The target is 30S ribosomal protein S20 from Rubrivirga.

Target sequence: MPQHKSAAKRVRQDAKRRLRNRYQKVRLRTLVKEIQSETDPADAQAKLNAAKAQIDRLAGRRVVHPNTAARVKSQLERHVQTLG

Starting nanobody, numbered sequentially along the chain: DVQLVESGGGLVQAGGSLGLSCAASGTDFIILSAGWYRQAPGKQREMVATSYSSGRTEYADSAKGRFTISRDNAKNTVYLQMNSLKPEDTAVYYCNYDVPNLDVPGGNYWGQGTQVTVSS

Co-folded model of the target and the binder:
């Protein structure tokens, strides 16, 4: 059974991690929505590049499973291709 | 998480019409495309029609001129109007929503399927 100090530290660290992960996911969702609504292919490609970098960052931090990251990137790539 | 329910399938005579619908249940998701696929016994699943959020639509050659895809974004529902049906249109029809979701495996959602049977 962990000591009370260890349990309290774990709870605080988990809360910080959940808040950071939520923020990063909100940022990404905003970028995805901007890609969804963008009509100019060049601007959409730039946003796509930024989204892929952020998805890779989340996957590297294990916030998102690598298979999920790859699929979402593919979905966004396919979408941007419909604009060109 | 997102749940898809197809409806509108059934038995129809050649030359007839059917309307399919697929409602997506869930909240706060971004849809990049919605569409219809079909699979006949012993064949691979094939695209029939896709409606992209950009406004672009795509149809399989076999569907052009006979099938019309449409959607109601307020209801998160996609429709397929199938006219001039032929026996070779007989298949299980699946709706598909392309939703970039980082929280669930897949991120690409499929319905359970609805049977369309066209008799000669």

Every structure and every effect on binding described here comes from computation, not from experiment.

The first mutant is S53Q/D103L. It is predicted to bind far more weakly than the starting design, which remains the reference. In the reference, S53 in CDR2 only grazes target Q36 and H79, while D103 in CDR3 forms a salt bridge with target K25. The mutant cannot be placed on the target with confidence. Leucine cannot pair with a lysine's charge, and glutamine needs more room than serine, so either mutation could be responsible.

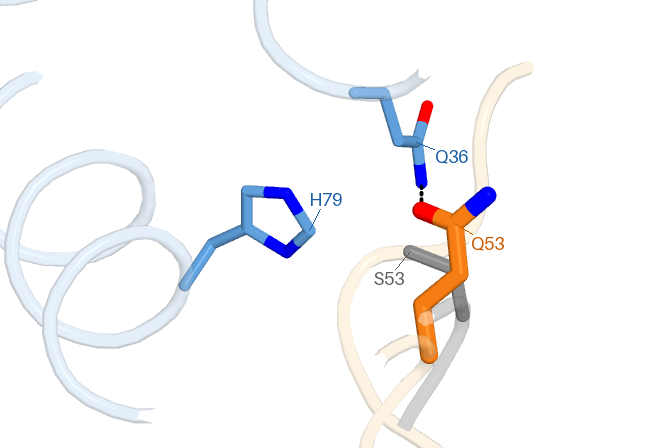
Binder mutation S53Q beside target Q36 and H79, with the old side chain in gray, the new one in orange and target residues in blue. In every panel, a dashed line is a polar contact in that particular model; a bond that most other predictions lack is treated as absent in the text.

Predicted binding after I30W/R56T is much weaker, and the reference stands. I30 in CDR1 lies against target R29, V32, K33 and Q36, whereas R56 in CDR2 just reaches target Q81 and T82. No reliable complex emerges for the mutant. Tryptophan may be too large for the helical surface that isoleucine covers, although R56T could also contribute.

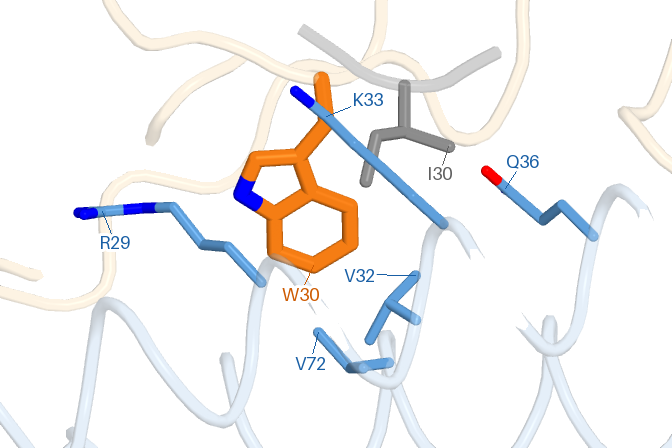
Binder mutation I30W with target R29, V32, K33, Q36 and V72.

Consider I31V/V104T, which is expected to improve binding and becomes the reference. Position 31 in CDR1 hydrogen bonds to target Q36 through its backbone, so shortening the side chain leaves that bond intact. Position 104 in CDR3 has no lasting target contact as either valine or threonine. Nearby, binder L102 loses its contact with target V64. These contacts do not explain the gain.

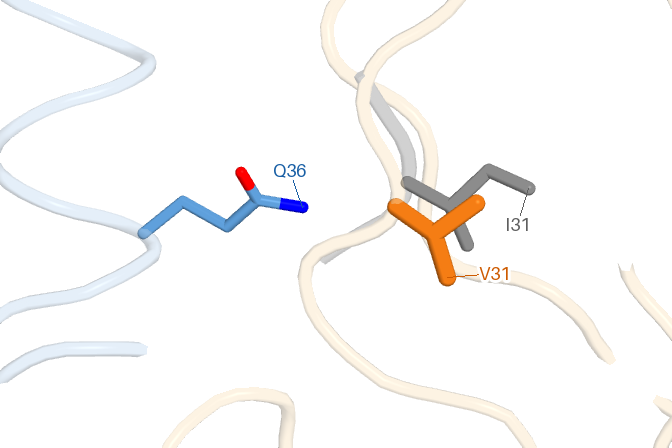
Binder mutation I31V next to target Q36.

Introducing Y52T/T104W likely gives a far poorer binder, and neither mutation is kept. Y52 in CDR2 rests against target T82, while T104 makes no persistent contact. The mutant's binding mode is uncertain. Threonine may be too short to replace the tyrosine ring, or tryptophan may disturb the CDR3 loop.

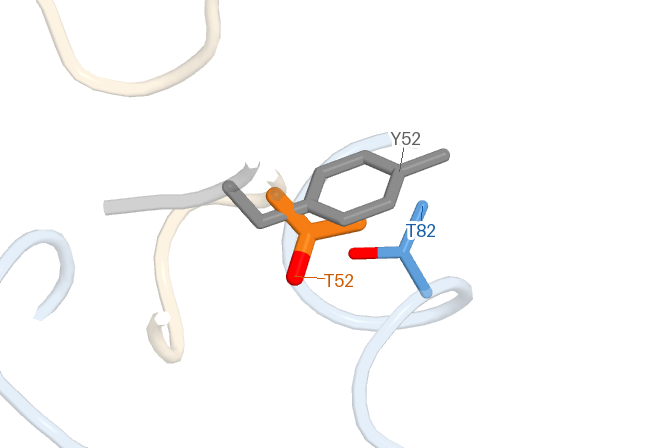
Binder mutation Y52T near target T82, with the mutant superimposed on the reference pose.

The next mutant, S53G/S54G, is predicted to bind about as strongly as the reference, which is retained. Binder S53 lies against target Q36 and hydrogen bonds to its backbone, and S54 skims the surface around target E38, T39 and L83. The glycines make only glancing contacts. However, binder Y52 now meets target H79, and binder R56 gains a hydrogen bond to target T82 and contact with L83. These gains elsewhere in CDR2 may offset the lost serine bond.

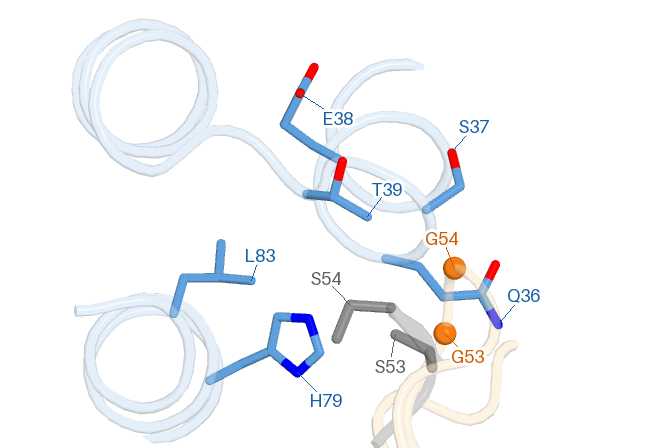
Binder mutations S53G and S54G with target Q36, S37, E38, T39, H79 and L83.

Modelled binding after I30D/G107R is far weaker, so the pair is discarded. I30 covers target V32, K33 and Q36, and the backbone of G107 in CDR3 hydrogen bonds to target Q75. The mutant has no dependable placement. Aspartate might seem a good partner for target K33, but it replaces nonpolar surface with a charge beside V32. Arginine, meanwhile, adds bulk where the loop approaches the target closely. Either could account for the loss.

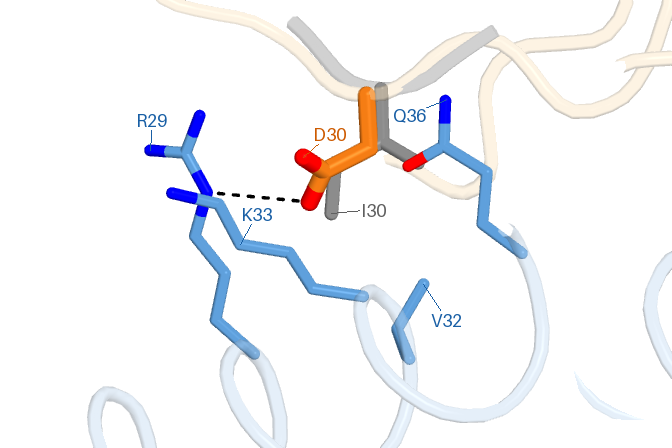
Binder mutation I30D with target R29, V32, K33 and Q36.

Take F29Y/P100V, which is predicted to strengthen binding and is adopted as the reference. Position 29 in CDR1 makes no stable target contact with either ring. In CDR3, P100 only brushes target V32, V72 and Q75, whereas V100 settles against V32 and V72. Binder L32 gives up its contact with target Q36. A branched nonpolar side chain meeting the target's valines is a plausible source of the gain, though P100V is not tested apart from F29Y.

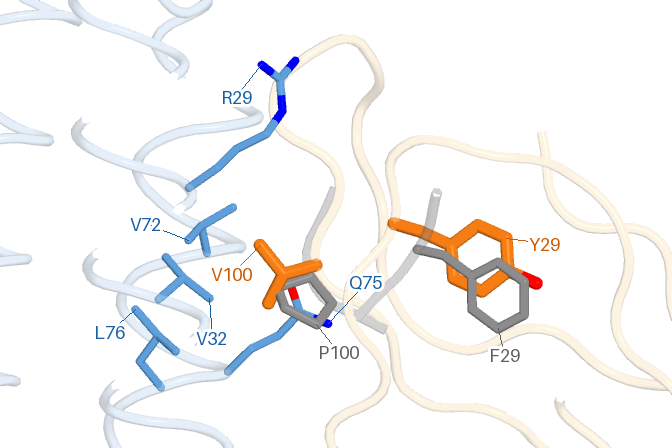
Binder mutations P100V and F29Y with target R29, V32, V72, Q75 and L76.

With I30T/S54N, the nanobody is likely a poorer binder, and the reference is unchanged. Binder T30 keeps contact with target V32 and Q36 but loses R29 and K33, which isoleucine reaches. N54 engages more closely than serine, lying against target H79 and L83 and hydrogen bonding to T82. Binder R56 also gains contact with T82 and a bond to its backbone. Since binding is predicted to fall despite these additions, the smaller, more polar residue at position 30 is the likelier cause.

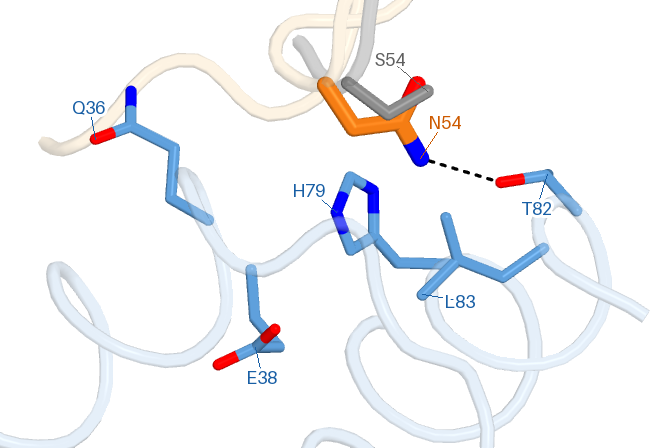
Binder mutation S54N with target Q36, E38, H79, T82 and L83.

The single mutant L32Q is predicted to bind more weakly than the reference and is set aside. L32 in CDR1 nestles against target Q75, L76 and H79. Glutamine stays against Q75 and hydrogen bonds to its backbone and to target Q36, but loses L76 and H79. Binder I30 and S53 also lose their respective contact and hydrogen bond with Q36. The new polar bonds apparently do not repay the loss of leucine's nonpolar fit.

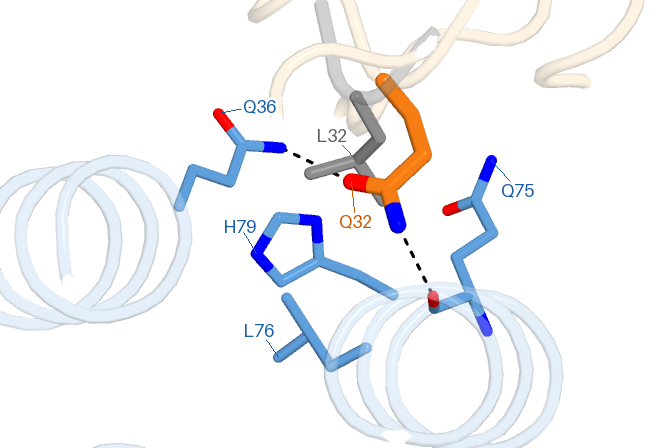
Binder mutation L32Q among target Q36, Q75, L76 and H79.

Computed binding after N101Y/T104D is much weaker, and the reference holds. In CDR3, position 101 only skims target T68 and V72 as asparagine, and tyrosine adds just a light touch on R71. The backbone of T104 hydrogen bonds to target T68 in the current reference, but D104 has no lasting contact. Also lost are the contact of binder L32 with target L76, the salt bridge of binder D103 with target R29, and the backbone bond of binder P105 to target R71. Such scattered losses suggest that the loop has shifted.

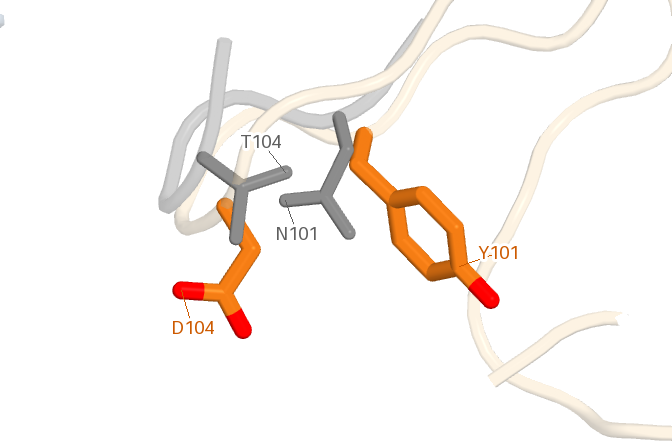
Binder mutations N101Y and T104D, with no target residue close enough to be drawn.

Now consider L32I, which is expected to worsen binding greatly and is not retained. The contacts of binder L32 with target Q75, L76 and H79 give way to a complex that cannot be modelled with confidence. Isoleucine matches leucine in size and is similarly hydrophobic, but it branches closer to the backbone. This site therefore appears to select for shape as well as nonpolar character.

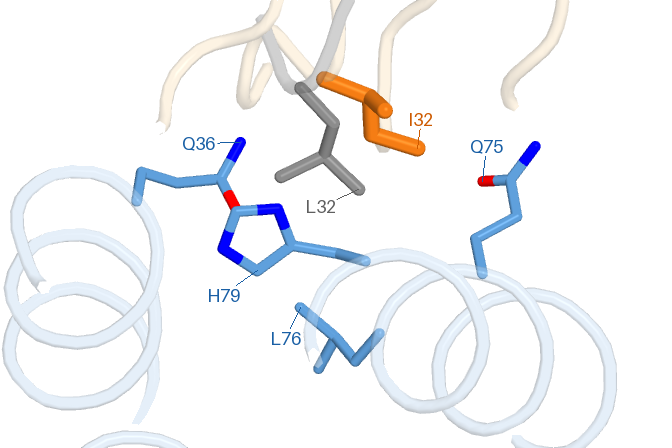
Binder mutation L32I with target Q36, Q75, L76 and H79.

L102Y likely leaves the binder on par with the reference, which stays in place. L102 in CDR3 lies against target L28 and R29, while tyrosine keeps only L28. The neighboring binder D103 also loses its salt bridge to R29. The position seems to have room for a ring, and that salt bridge appears dispensable here.

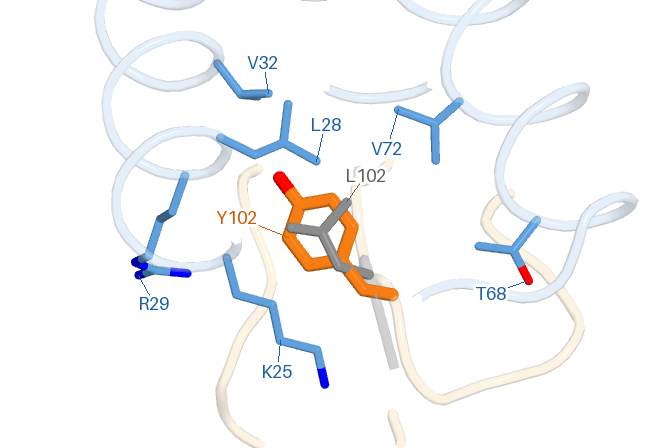
Binder mutation L102Y with target K25, L28, R29, V32, T68 and V72.

The mutant V31Y/D103E is predicted to bind about as well as the reference and does not replace it. Binder Y31 keeps the backbone hydrogen bond to target Q36, as isoleucine and valine do. Binder D103 pairs with target K25 and R29, whereas the longer E103 pairs only with K25. As with L102Y, the bridge to R29 goes at no evident net cost while the bridge to K25 survives.

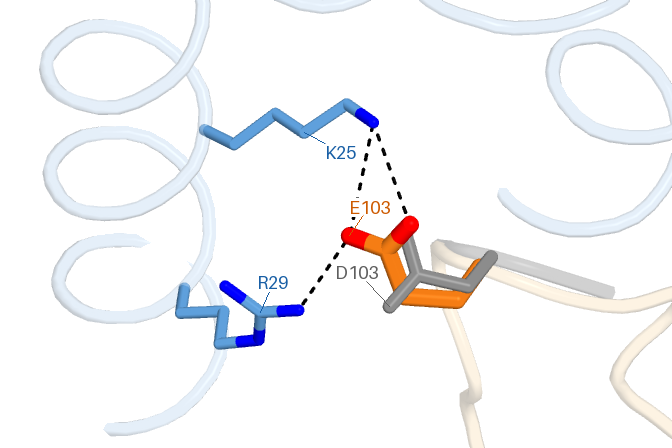
Binder mutation D103E with target K25 and R29.

Predicted binding after L32G is far weaker, so leucine stays. Without a side chain, binder position 32 loses target L76 and H79 and scarcely reaches Q75. Binder I30 loses target K33 and Q36, and binder S53 loses its bond to the Q36 backbone. CDR2 forms new hydrogen bonds, from S53 and S54 to target H79 and from S54 to T82, but these seem a poor substitute. Leucine probably both fills its own site and helps position its neighbors.

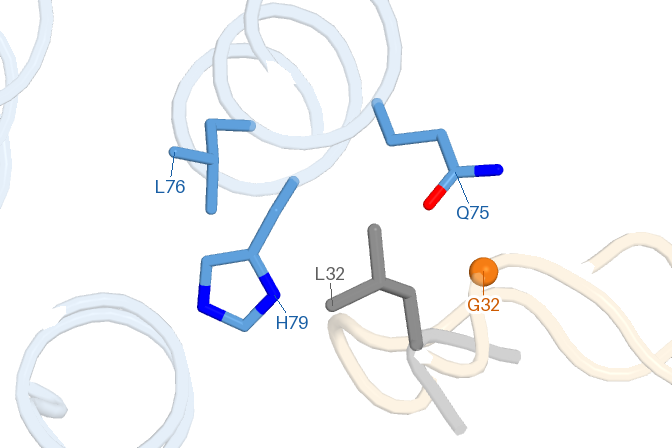
Binder mutation L32G with target Q75, L76 and H79.

Next take V99I, which is expected to weaken binding sharply and is dropped. V99 in CDR3 hydrogen bonds to target Q75 through its backbone, and the mutant yields no trustworthy complex. Isoleucine could in principle make the same bond, so the contacts do not explain the loss. One possibility is that the extra methylene group disturbs the loop's conformation.

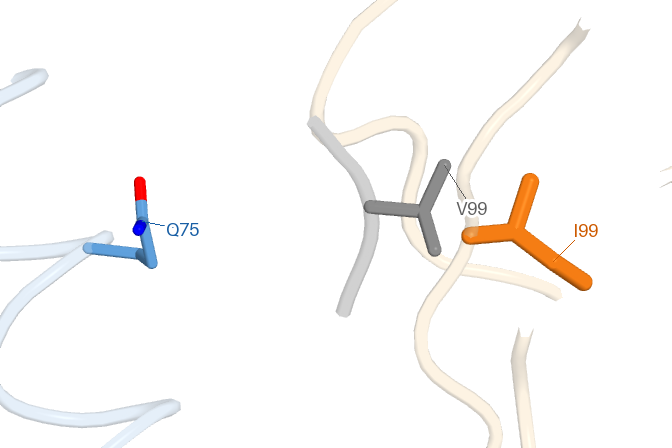
Binder mutation V99I next to target Q75.

Y52V/R56F likely makes a much poorer binder, leaving the reference as it is. Binder Y52 rests on target T82, which R56 touches only lightly, and the mutant's placement is unreliable. Both mutants that put a short, branched residue at position 52 fare badly, suggesting that the ring matters. Each carries a second mutation, however, so the case is not settled.

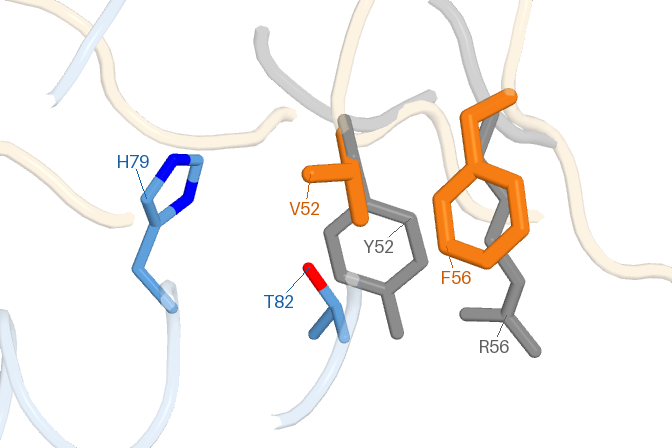
Binder mutations Y52V and R56F near target H79 and T82, with the mutant superimposed on the reference pose.

The mutant E58K is predicted to bind more strongly and becomes the reference. Position 58 in CDR2 has no sustained target contact before or after the charge reversal, but nearby binder R56 gains a hydrogen bond to the backbone of target T82. The benefit is presumably indirect. Glutamate may hold the arginine back by attraction, and lysine may free it to reach the target.

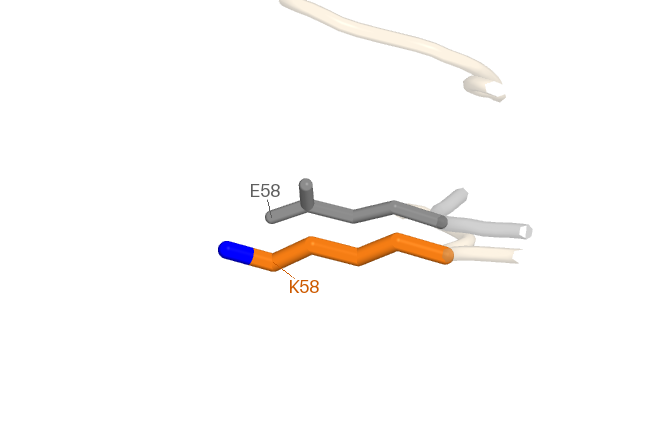
Binder mutation E58K, with no target residue near enough to be shown.

Modelled binding after L102I/G106A is about the same, and the reference is kept. Binder L102 contacts target L28, R29 and V72, while isoleucine trades V72 for K25. In the same loop, G106 makes a backbone hydrogen bond to target R71, which A106 merely grazes. Binder G107 gains a backbone bond to target Q75, so the exchanges may roughly cancel.

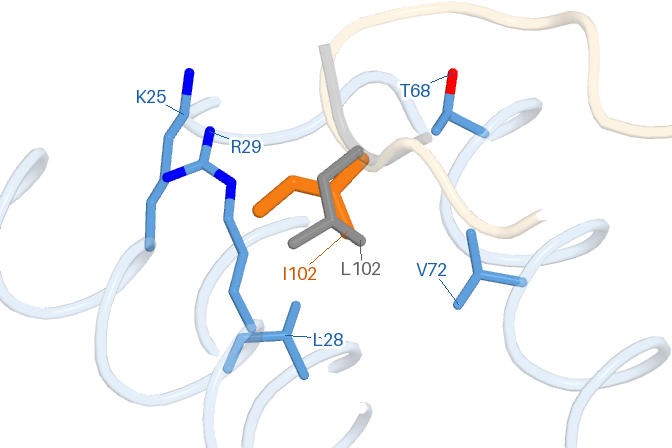
Binder mutation L102I with target K25, L28, R29, T68 and V72.

The best design overall carries F29Y/I31V/E58K/P100V/V104T. It is predicted to bind far more strongly than the starting nanobody, and its interface is modelled with confidence.

Final sequence: DVQLVESGGGLVQAGGSLGLSCAASGTDYIVLSAGWYRQAPGKQREMVATSYSSGRTKYADSAKGRFTISRDNAKNTVYLQMNSLKPEDTAVYYCNYDVVNLDTPGGNYWGQGTQVTVSS

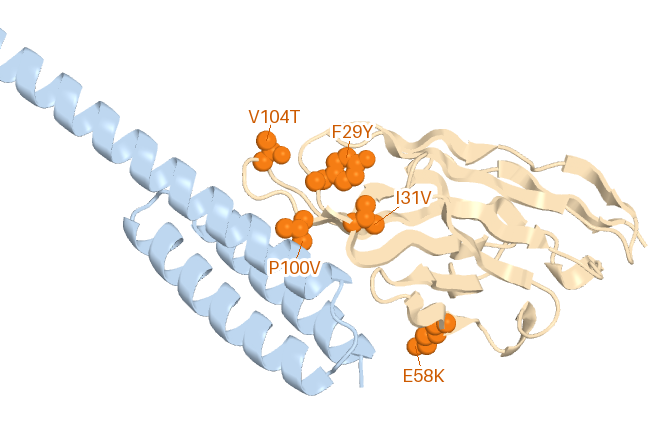
The final complex, with the target in pale blue, the binder in pale orange and the side chains that differ from the start as orange spheres.

Against this target, the predictions favor well-fitted nonpolar side chains on the helical surface. The clearest preference is for leucine at binder position 32, against target Q75, L76 and H79, where glutamine, isoleucine and glycine all do worse. With less certainty, because the mutations come in pairs, they favor binder I30 against target V32, K33 and Q36, binder V100 against target V32 and V72, and binder Y52 against target T82. Binder position 102, beside target L28, accepts leucine, isoleucine or tyrosine.

Around these contacts, the predictions favor an acidic residue at binder position 103 for target K25, and lysine over glutamate at binder position 58, with R56 bonding to target T82. The best design also keeps hydrogen bonds from binder S53 and the V31 backbone to target Q36, from binder D98 and the V99 backbone to target Q75, and from the binder G106 backbone to target R71. A backbone contact does not guarantee freedom to change the side chain, since position 31 tolerates several residues while position 99 does not tolerate even isoleucine. The changes to avoid are bulky or polar replacements for binder I30, short replacements for Y52, a larger residue at 99, and trades of close nonpolar contact for extra hydrogen bonds.